User: The target is invasion protein IalB from Enterovirga.

Target sequence: MLLSLPLLGAAEAQTKRGAKDAAASGMPGGAKQVATFGDWGAYVAQNGRSRLCYALSEPKSRSPANIRDTKAYLFVSFRPAEKVQNEFAAILNFRTKEKGAGSLVVGNASFGIITMGQNAWIRSPTDEAAAINAMQKGGTMTLQAVSARGNKTSDRYSLQGFTQALEQAKRDCQ

Starting minibinder: MIYKFEYTVTLKNGGEYSLRFEFDADNETPEEVEYMKRKVRLIKDLLQAASTDNDDVFGDVVDDV

All structures and outcomes here are computed predictions, not experimental findings.

Does the binder bind the target better with A50->H, V57->I and V65->F?

Model: Yes, it is predicted to bind better. In the binder's helix, H50 reaches target Y43 and L56 and hydrogen-bonds to Y54, where alanine made no lasting contact. In its tail loop, I57 extends valine's contact with target Y73 to F75 and I91. F65 keeps target I67, F94 and S147 and adds neighbours including P64, N151 and T153. Larger side chains plausibly fill these surfaces better, though no single swap can be credited. This mutant becomes the running best.

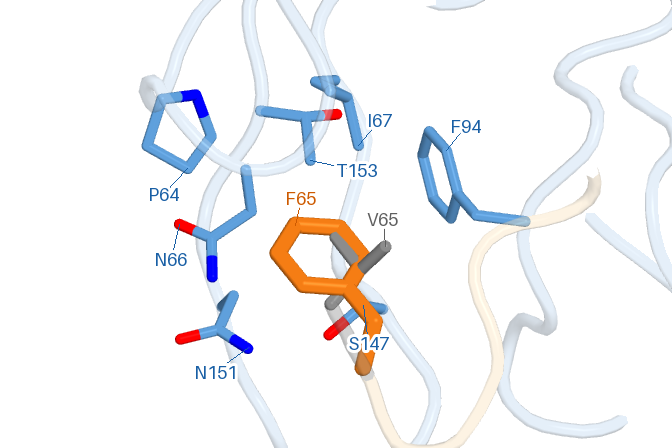
V65->F beside target P64, I67, F94 and T153, with the old side chain gray, the new one orange and target residues blue. In every panel, a dashed line is a polar contact in that particular model; the text follows the consensus of the predictions, so the two can differ.

User: Evaluate the effect of D60->Q on affinity.

Model: No discernible effect is predicted. Binder D60 only grazes target T70 and N93, and glutamine only grazes N93, so there seems little to lose here. The running best stays.

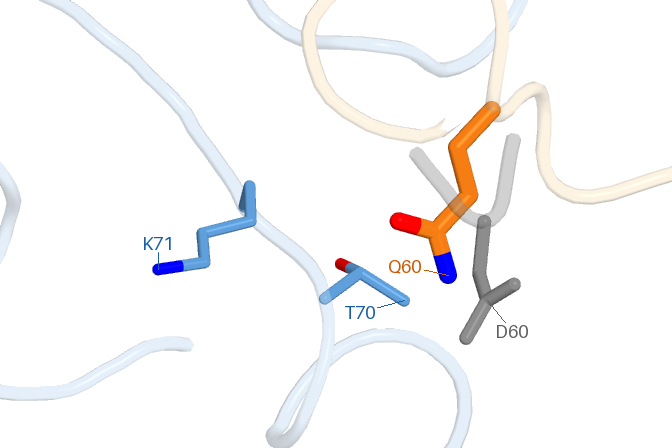
D60->Q with target T70 and K71.

User: Could L47->D, A49->Y and I57->V give a tighter hold?

Model: No, the predicted hold is looser. Binder helix residue 47 loses its greasy contact with target I91, and V57 slips off the target. Y49 reaches target A45 and N47 but gives up alanine's backbone hydrogen bond to A31. Lost hydrophobic contact may contribute, and the mutant is dropped.

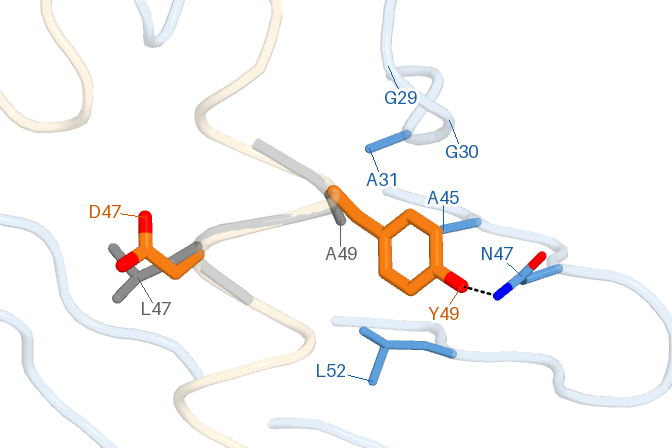
A49->Y and L47->D with target A31, A45, N47 and L52.

User: Assess whether V62->I damages binding.

Model: It doesn't; predicted binding is stable. Both side chains rest against target I67 and T70, so the extra carbon seems to add little. A backbone hydrogen bond to target N93 goes, while binder D63 gains a salt bridge to target R95. Valine stays.

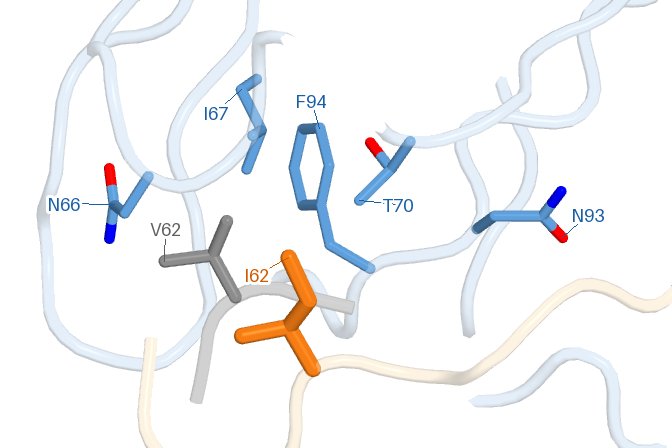
V62->I with target I67, T70 and N93.

User: Will the target be bound less tightly after Y17->I, F21->L and I57->V?

Model: No, about equally tightly in the model. On the binder's second strand, position 17 has little contact to lose, and L21 still meets target M116. V57 loses its side-chain contacts, but neighbouring F58 settles against target Y73 and I91, perhaps compensating. None is kept.

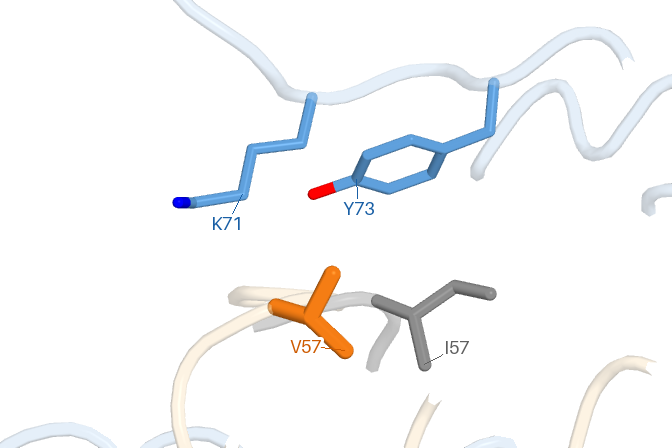
I57->V with target K71 and Y73.

User: Does the binder do better with F21->Y, E22->L and L42->M?

Model: No, predicted binding is about the same. Y21's hydroxyl adds a hydrogen bond to target N119, and position 22 remains peripheral. In the helix, M42 trades target A89 for L52 while keeping R79 and E87, a fairly even hydrophobic exchange. The running best stands.

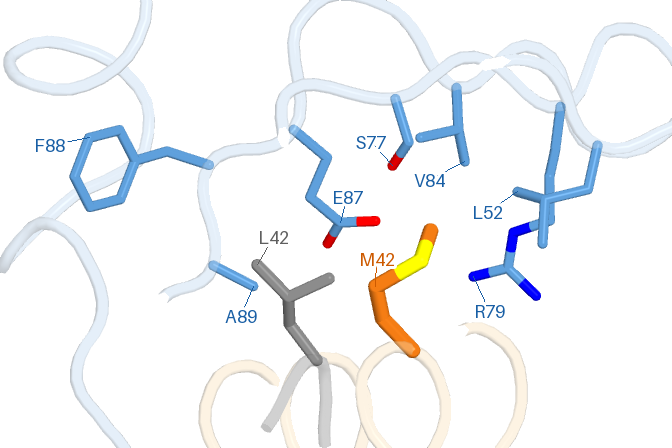
L42->M with target L52, R79, E87 and A89.

User: Evaluate the effect of K39->L, L47->M and D60->L on affinity.

Model: Predicted affinity hardly changes. L39 stays against target W121 but loses lysine's salt bridge to E128 and hydrogen bond to F88's backbone. M47 keeps target I91, and L60 finds F94, R95 and Q118. New nonpolar contact may offset the polar losses. These swaps are set aside.

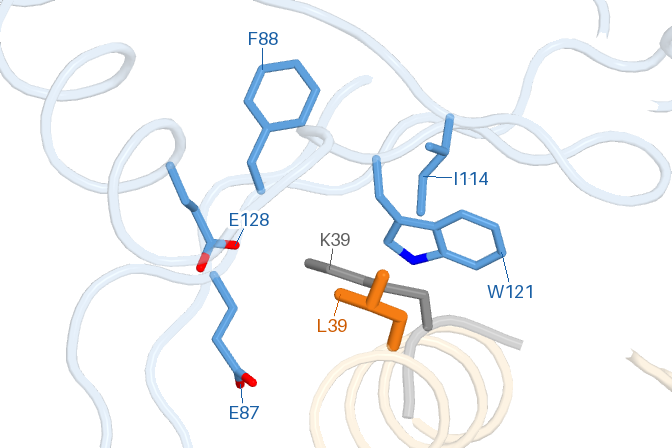
K39->L with target F88, W121 and E128.

User: Could T52->Q tighten the hold?

Model: Yes, a tighter hold is predicted. Near the end of the binder's helix, threonine hydrogen-bonds to the backbone of target G30. The longer glutamine reaches P28's backbone and lies against G30. As the binder repositions, its D53 bonds to G30 and its K12 meets target M27. An amide probably suits the exposed backbone of this glycine-rich loop. This is the new running best.

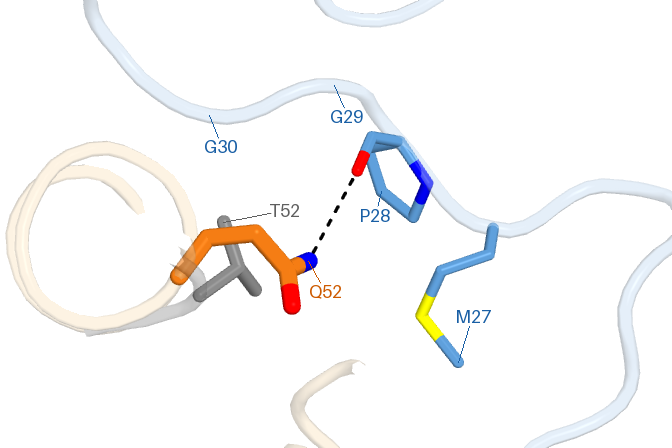
T52->Q with target M27, P28, G29 and G30.

User: Assess whether D60->Q damages binding in this background.

Model: It does; predicted binding suffers. Binder D60 now sits against target T70 and K71 and hydrogen-bonds to K71's backbone, whereas glutamine only brushes T70 and N93. The earlier neutral swap probably costs something now because aspartate has gained a role. D60 stays.

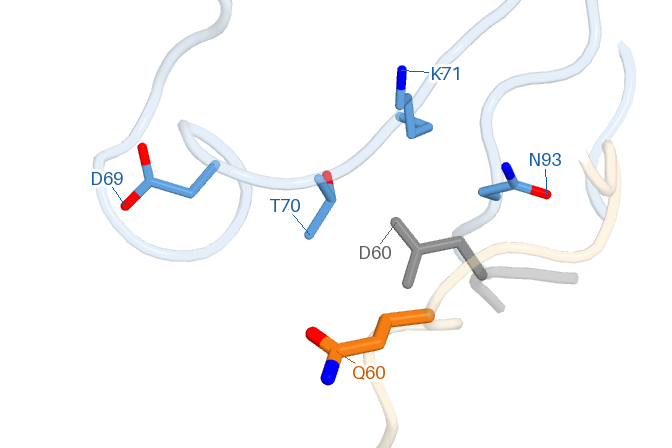
D60->Q with target T70, K71 and N93.

User: Will the target be bound less tightly after F65->M?

Model: No, the prediction is about equally tight. At the binder's tip, methionine loses several contacts, including target N151 and T153, but keeps P64, I67, F94 and S147. This suggests that a sizeable hydrophobe suffices without a ring. F65 is retained.

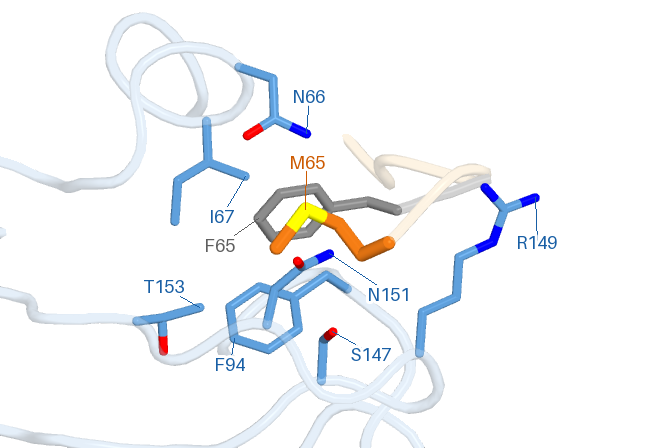
F65->M with target I67, F94, S147 and T153.

User: Does the binder bind better with L47->S, N54->D and V62->I?

Model: No, it is predicted to bind worse. Position 47 is off the target either way, and I62 keeps valine's contacts. In the loop after the helix, D54 loses asparagine's hydrogen bond to target A31's backbone, perhaps because aspartate lacks a side-chain donor. Binder Q52 also releases target P28. The mutant is dropped.

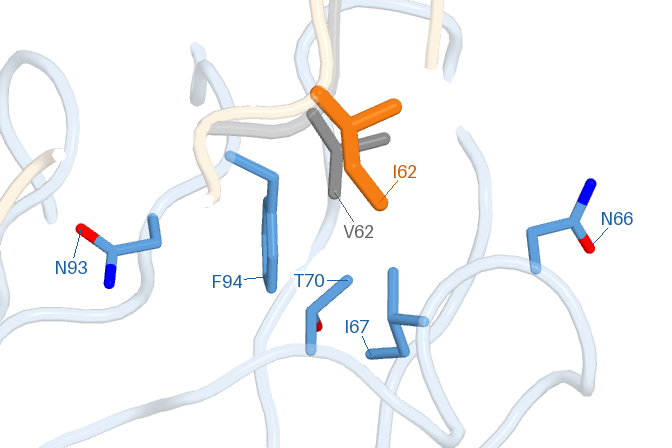
V62->I with target I67, T70 and N93.

User: Evaluate the effect of I57->V, F58->V and G59->K on affinity.

Model: Predicted affinity decreases. V57 keeps only target Y73, V58 loses phenylalanine's contacts with A13 and I91, and K59 finds no partner. Shrinking both loop hydrophobes may leave neither able to cover for the other. The running best remains.

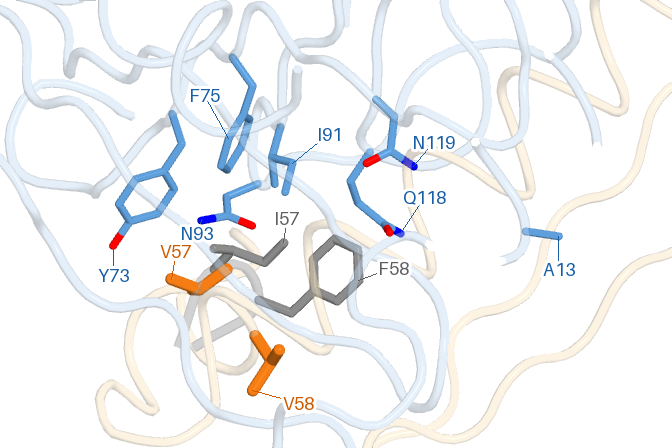
I57->V and F58->V with target A13, Y73, F75 and I91.

User: Could D60->G, V62->I and F65->Y give a tighter hold?

Model: No, the modelled hold is looser. I62 and Y65 preserve most of the tail's contacts, but glycine loses D60's hydrogen bond to target K71. That fits D60 mattering in this background, without isolating it. None carries forward.

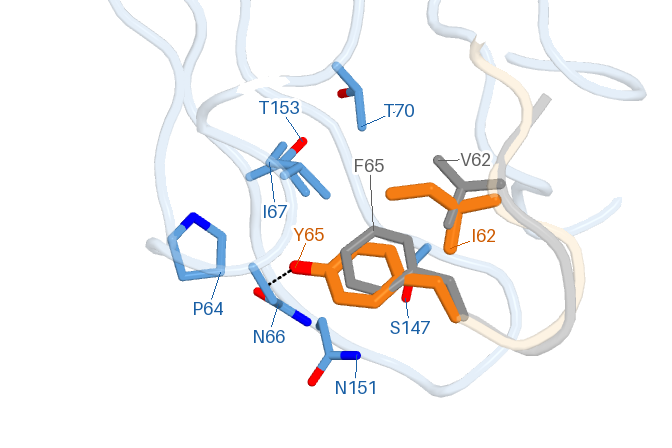
F65->Y and V62->I with target P64, I67, T70 and T153.

User: Assess whether D63->L damages binding.

Model: It does; predicted binding suffers. The tail's aspartate has no lasting partner, while leucine meets target T70, F94 and R95. Those gains don't explain the result, though the binder shifts and its K12 and D55 leave target M27 and Y73. D63 stays.

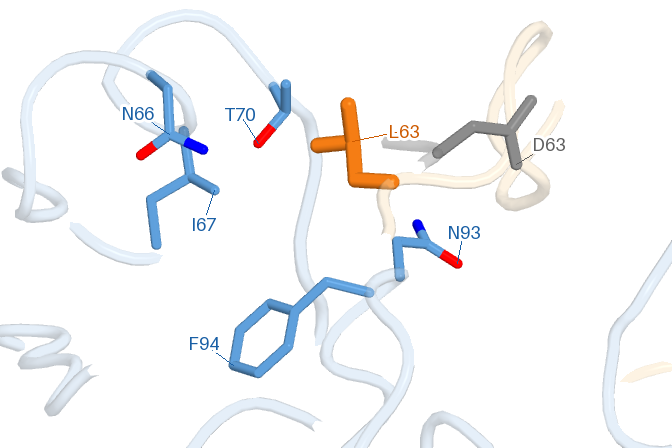
D63->L with target T70, N93 and F94.

User: Will the target be bound less tightly after F21->L, E28->K and I43->M?

Model: Yes, less tightly in the model. L21 trades target A11 for M116, and loop position 28 is unengaged with either charge. In the helix, M43 adds target A89, I91 and W121 to N119. The contacts offer no clear reason for the decline, and the mutant is dropped.

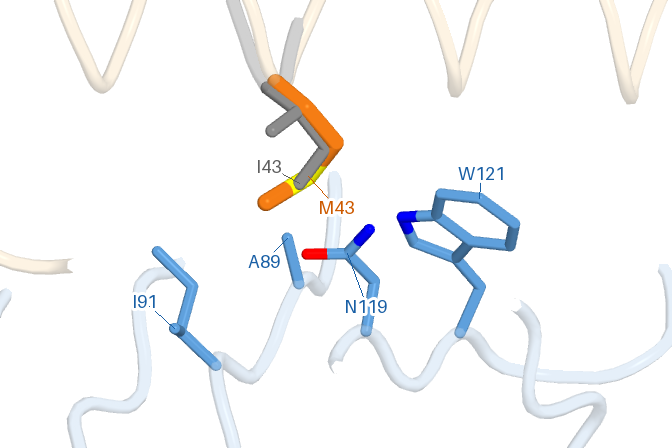
I43->M with target A89, I91, N119 and W121.

User: Does the binder bind better with K12->E, L46->G and V62->I?

Model: No, it is predicted to bind far worse. Glycine removes the leucine nestled against target L52, Y54 and F75, and may weaken the binder's helix too. That is the likeliest cause, although E12 also loses target M27 and I62 loses the backbone bond to N93. The running best is unchanged.

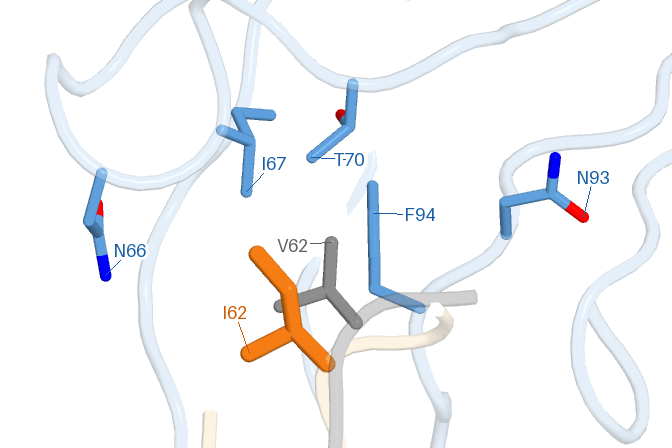
V62->I with target I67, T70 and N93.

User: Evaluate the effect of T10->I, K39->M and Q48->R on affinity.

Model: Affinity is predicted to decrease. Binder positions 10 and 48 have little contact before or after. M39 keeps target W121 but loses the polar links to E128 and F88. The earlier L39 mutant lost these without a net penalty, so they may be only part of the explanation. None is kept.

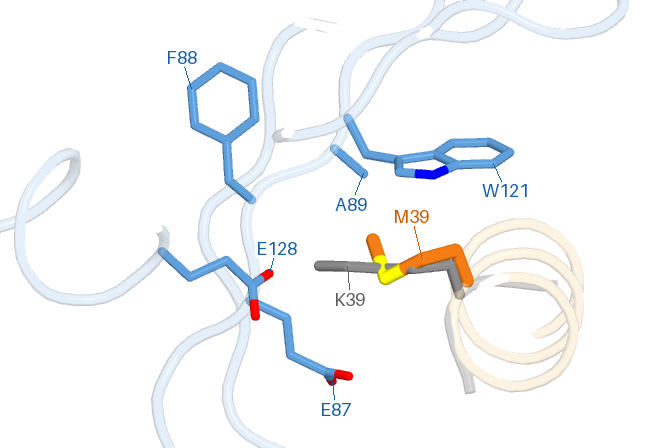
K39->M with target F88, W121 and E128.

User: Could K12->P, R41->E and F58->V tighten the hold?

Model: No, a looser hold is predicted. P12 leaves target M27, and V58 leaves A13 and I91. In the helix, E41 removes a like-charge pairing with target R79 but forfeits the salt bridge to E82. Any of these losses could contribute, and the mutant is dropped.

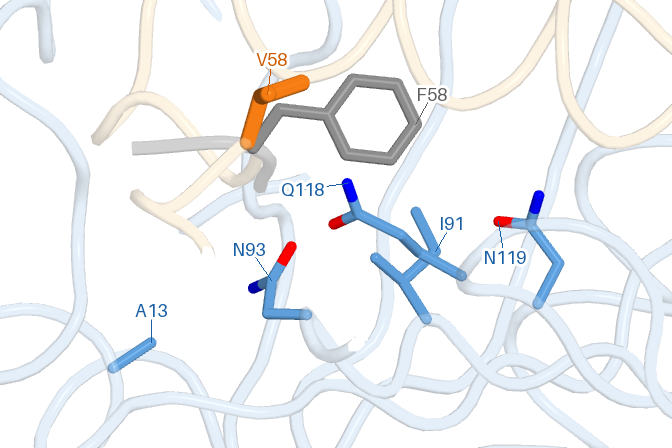
F58->V with target A13, I91 and N93.

User: Assess whether F23->M, Y35->R and F65->Q damage binding.

Model: They do; predicted binding suffers greatly. On the strand, M23 loses target M116. In the helix, R35 gains a salt bridge to target E128 but lies against less of the I122 to P125 stretch. Q65 abandons the pocket around target I67 and F94. Since methionine was tolerated there, glutamine's polarity is a plausible culprit, though not isolated. The running best stays.

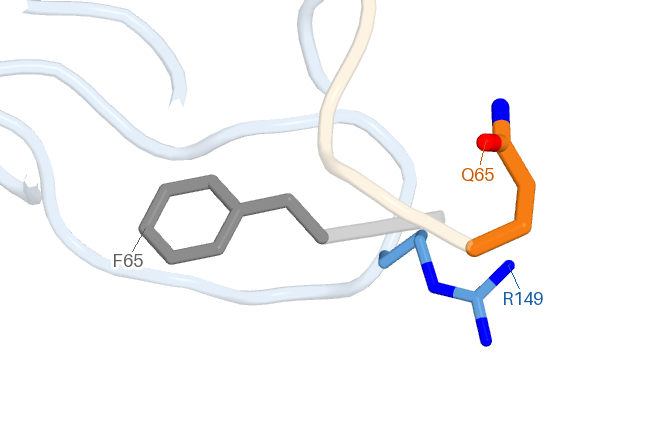
F65->Q with target R149.

User: Which design is best overall, and what does this target want?

Model: The best carries A50->H, T52->Q, V57->I and V65->F, and is predicted to bind far better than the start.

Final sequence: MIYKFEYTVTLKNGGEYSLRFEFDADNETPEEVEYMKRKVRLIKDLLQAHSQDNDDIFGDVVDDF

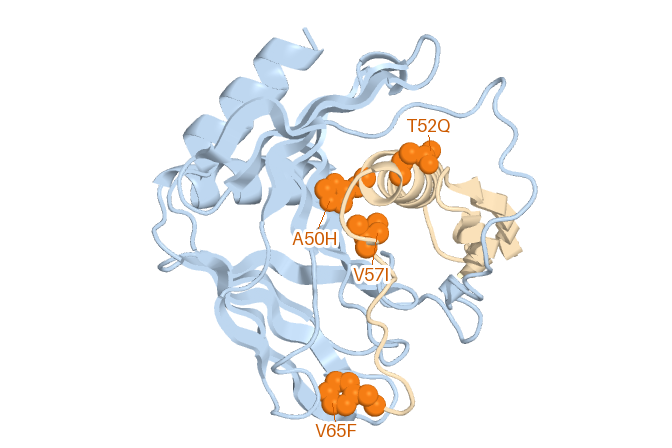
The final complex, with the target pale blue, the binder pale orange and changed side chains as orange spheres.

The predictions favor a helix and tail that cover the target's hydrophobic patches. These call for binder L46 against target L52, Y54 and F75, bulky I57 and F58 near target I91, and phenylalanine or methionine at 65 against target I67 and F94. Binder H50 offers both a ring and a hydrogen bond to target Y54.

Around these, the models favor polar side chains that meet the target's backbone: Q52 to P28, N54 to A31 and, with Q52 present, D60 to K71. Binder R38, K39 and R41 face the target's acidic E87, E128 and E82, though K39 is not always needed.

The predictions argue against glycine at 46, a polar residue at 65 and shrinking 57 and 58 together, all inferred from combined swaps. They also discourage adding hydrophobic bulk for its own sake, since isoleucine at 62 brings no predicted gain and leucine at 63 binds worse in the model despite touching more of the target.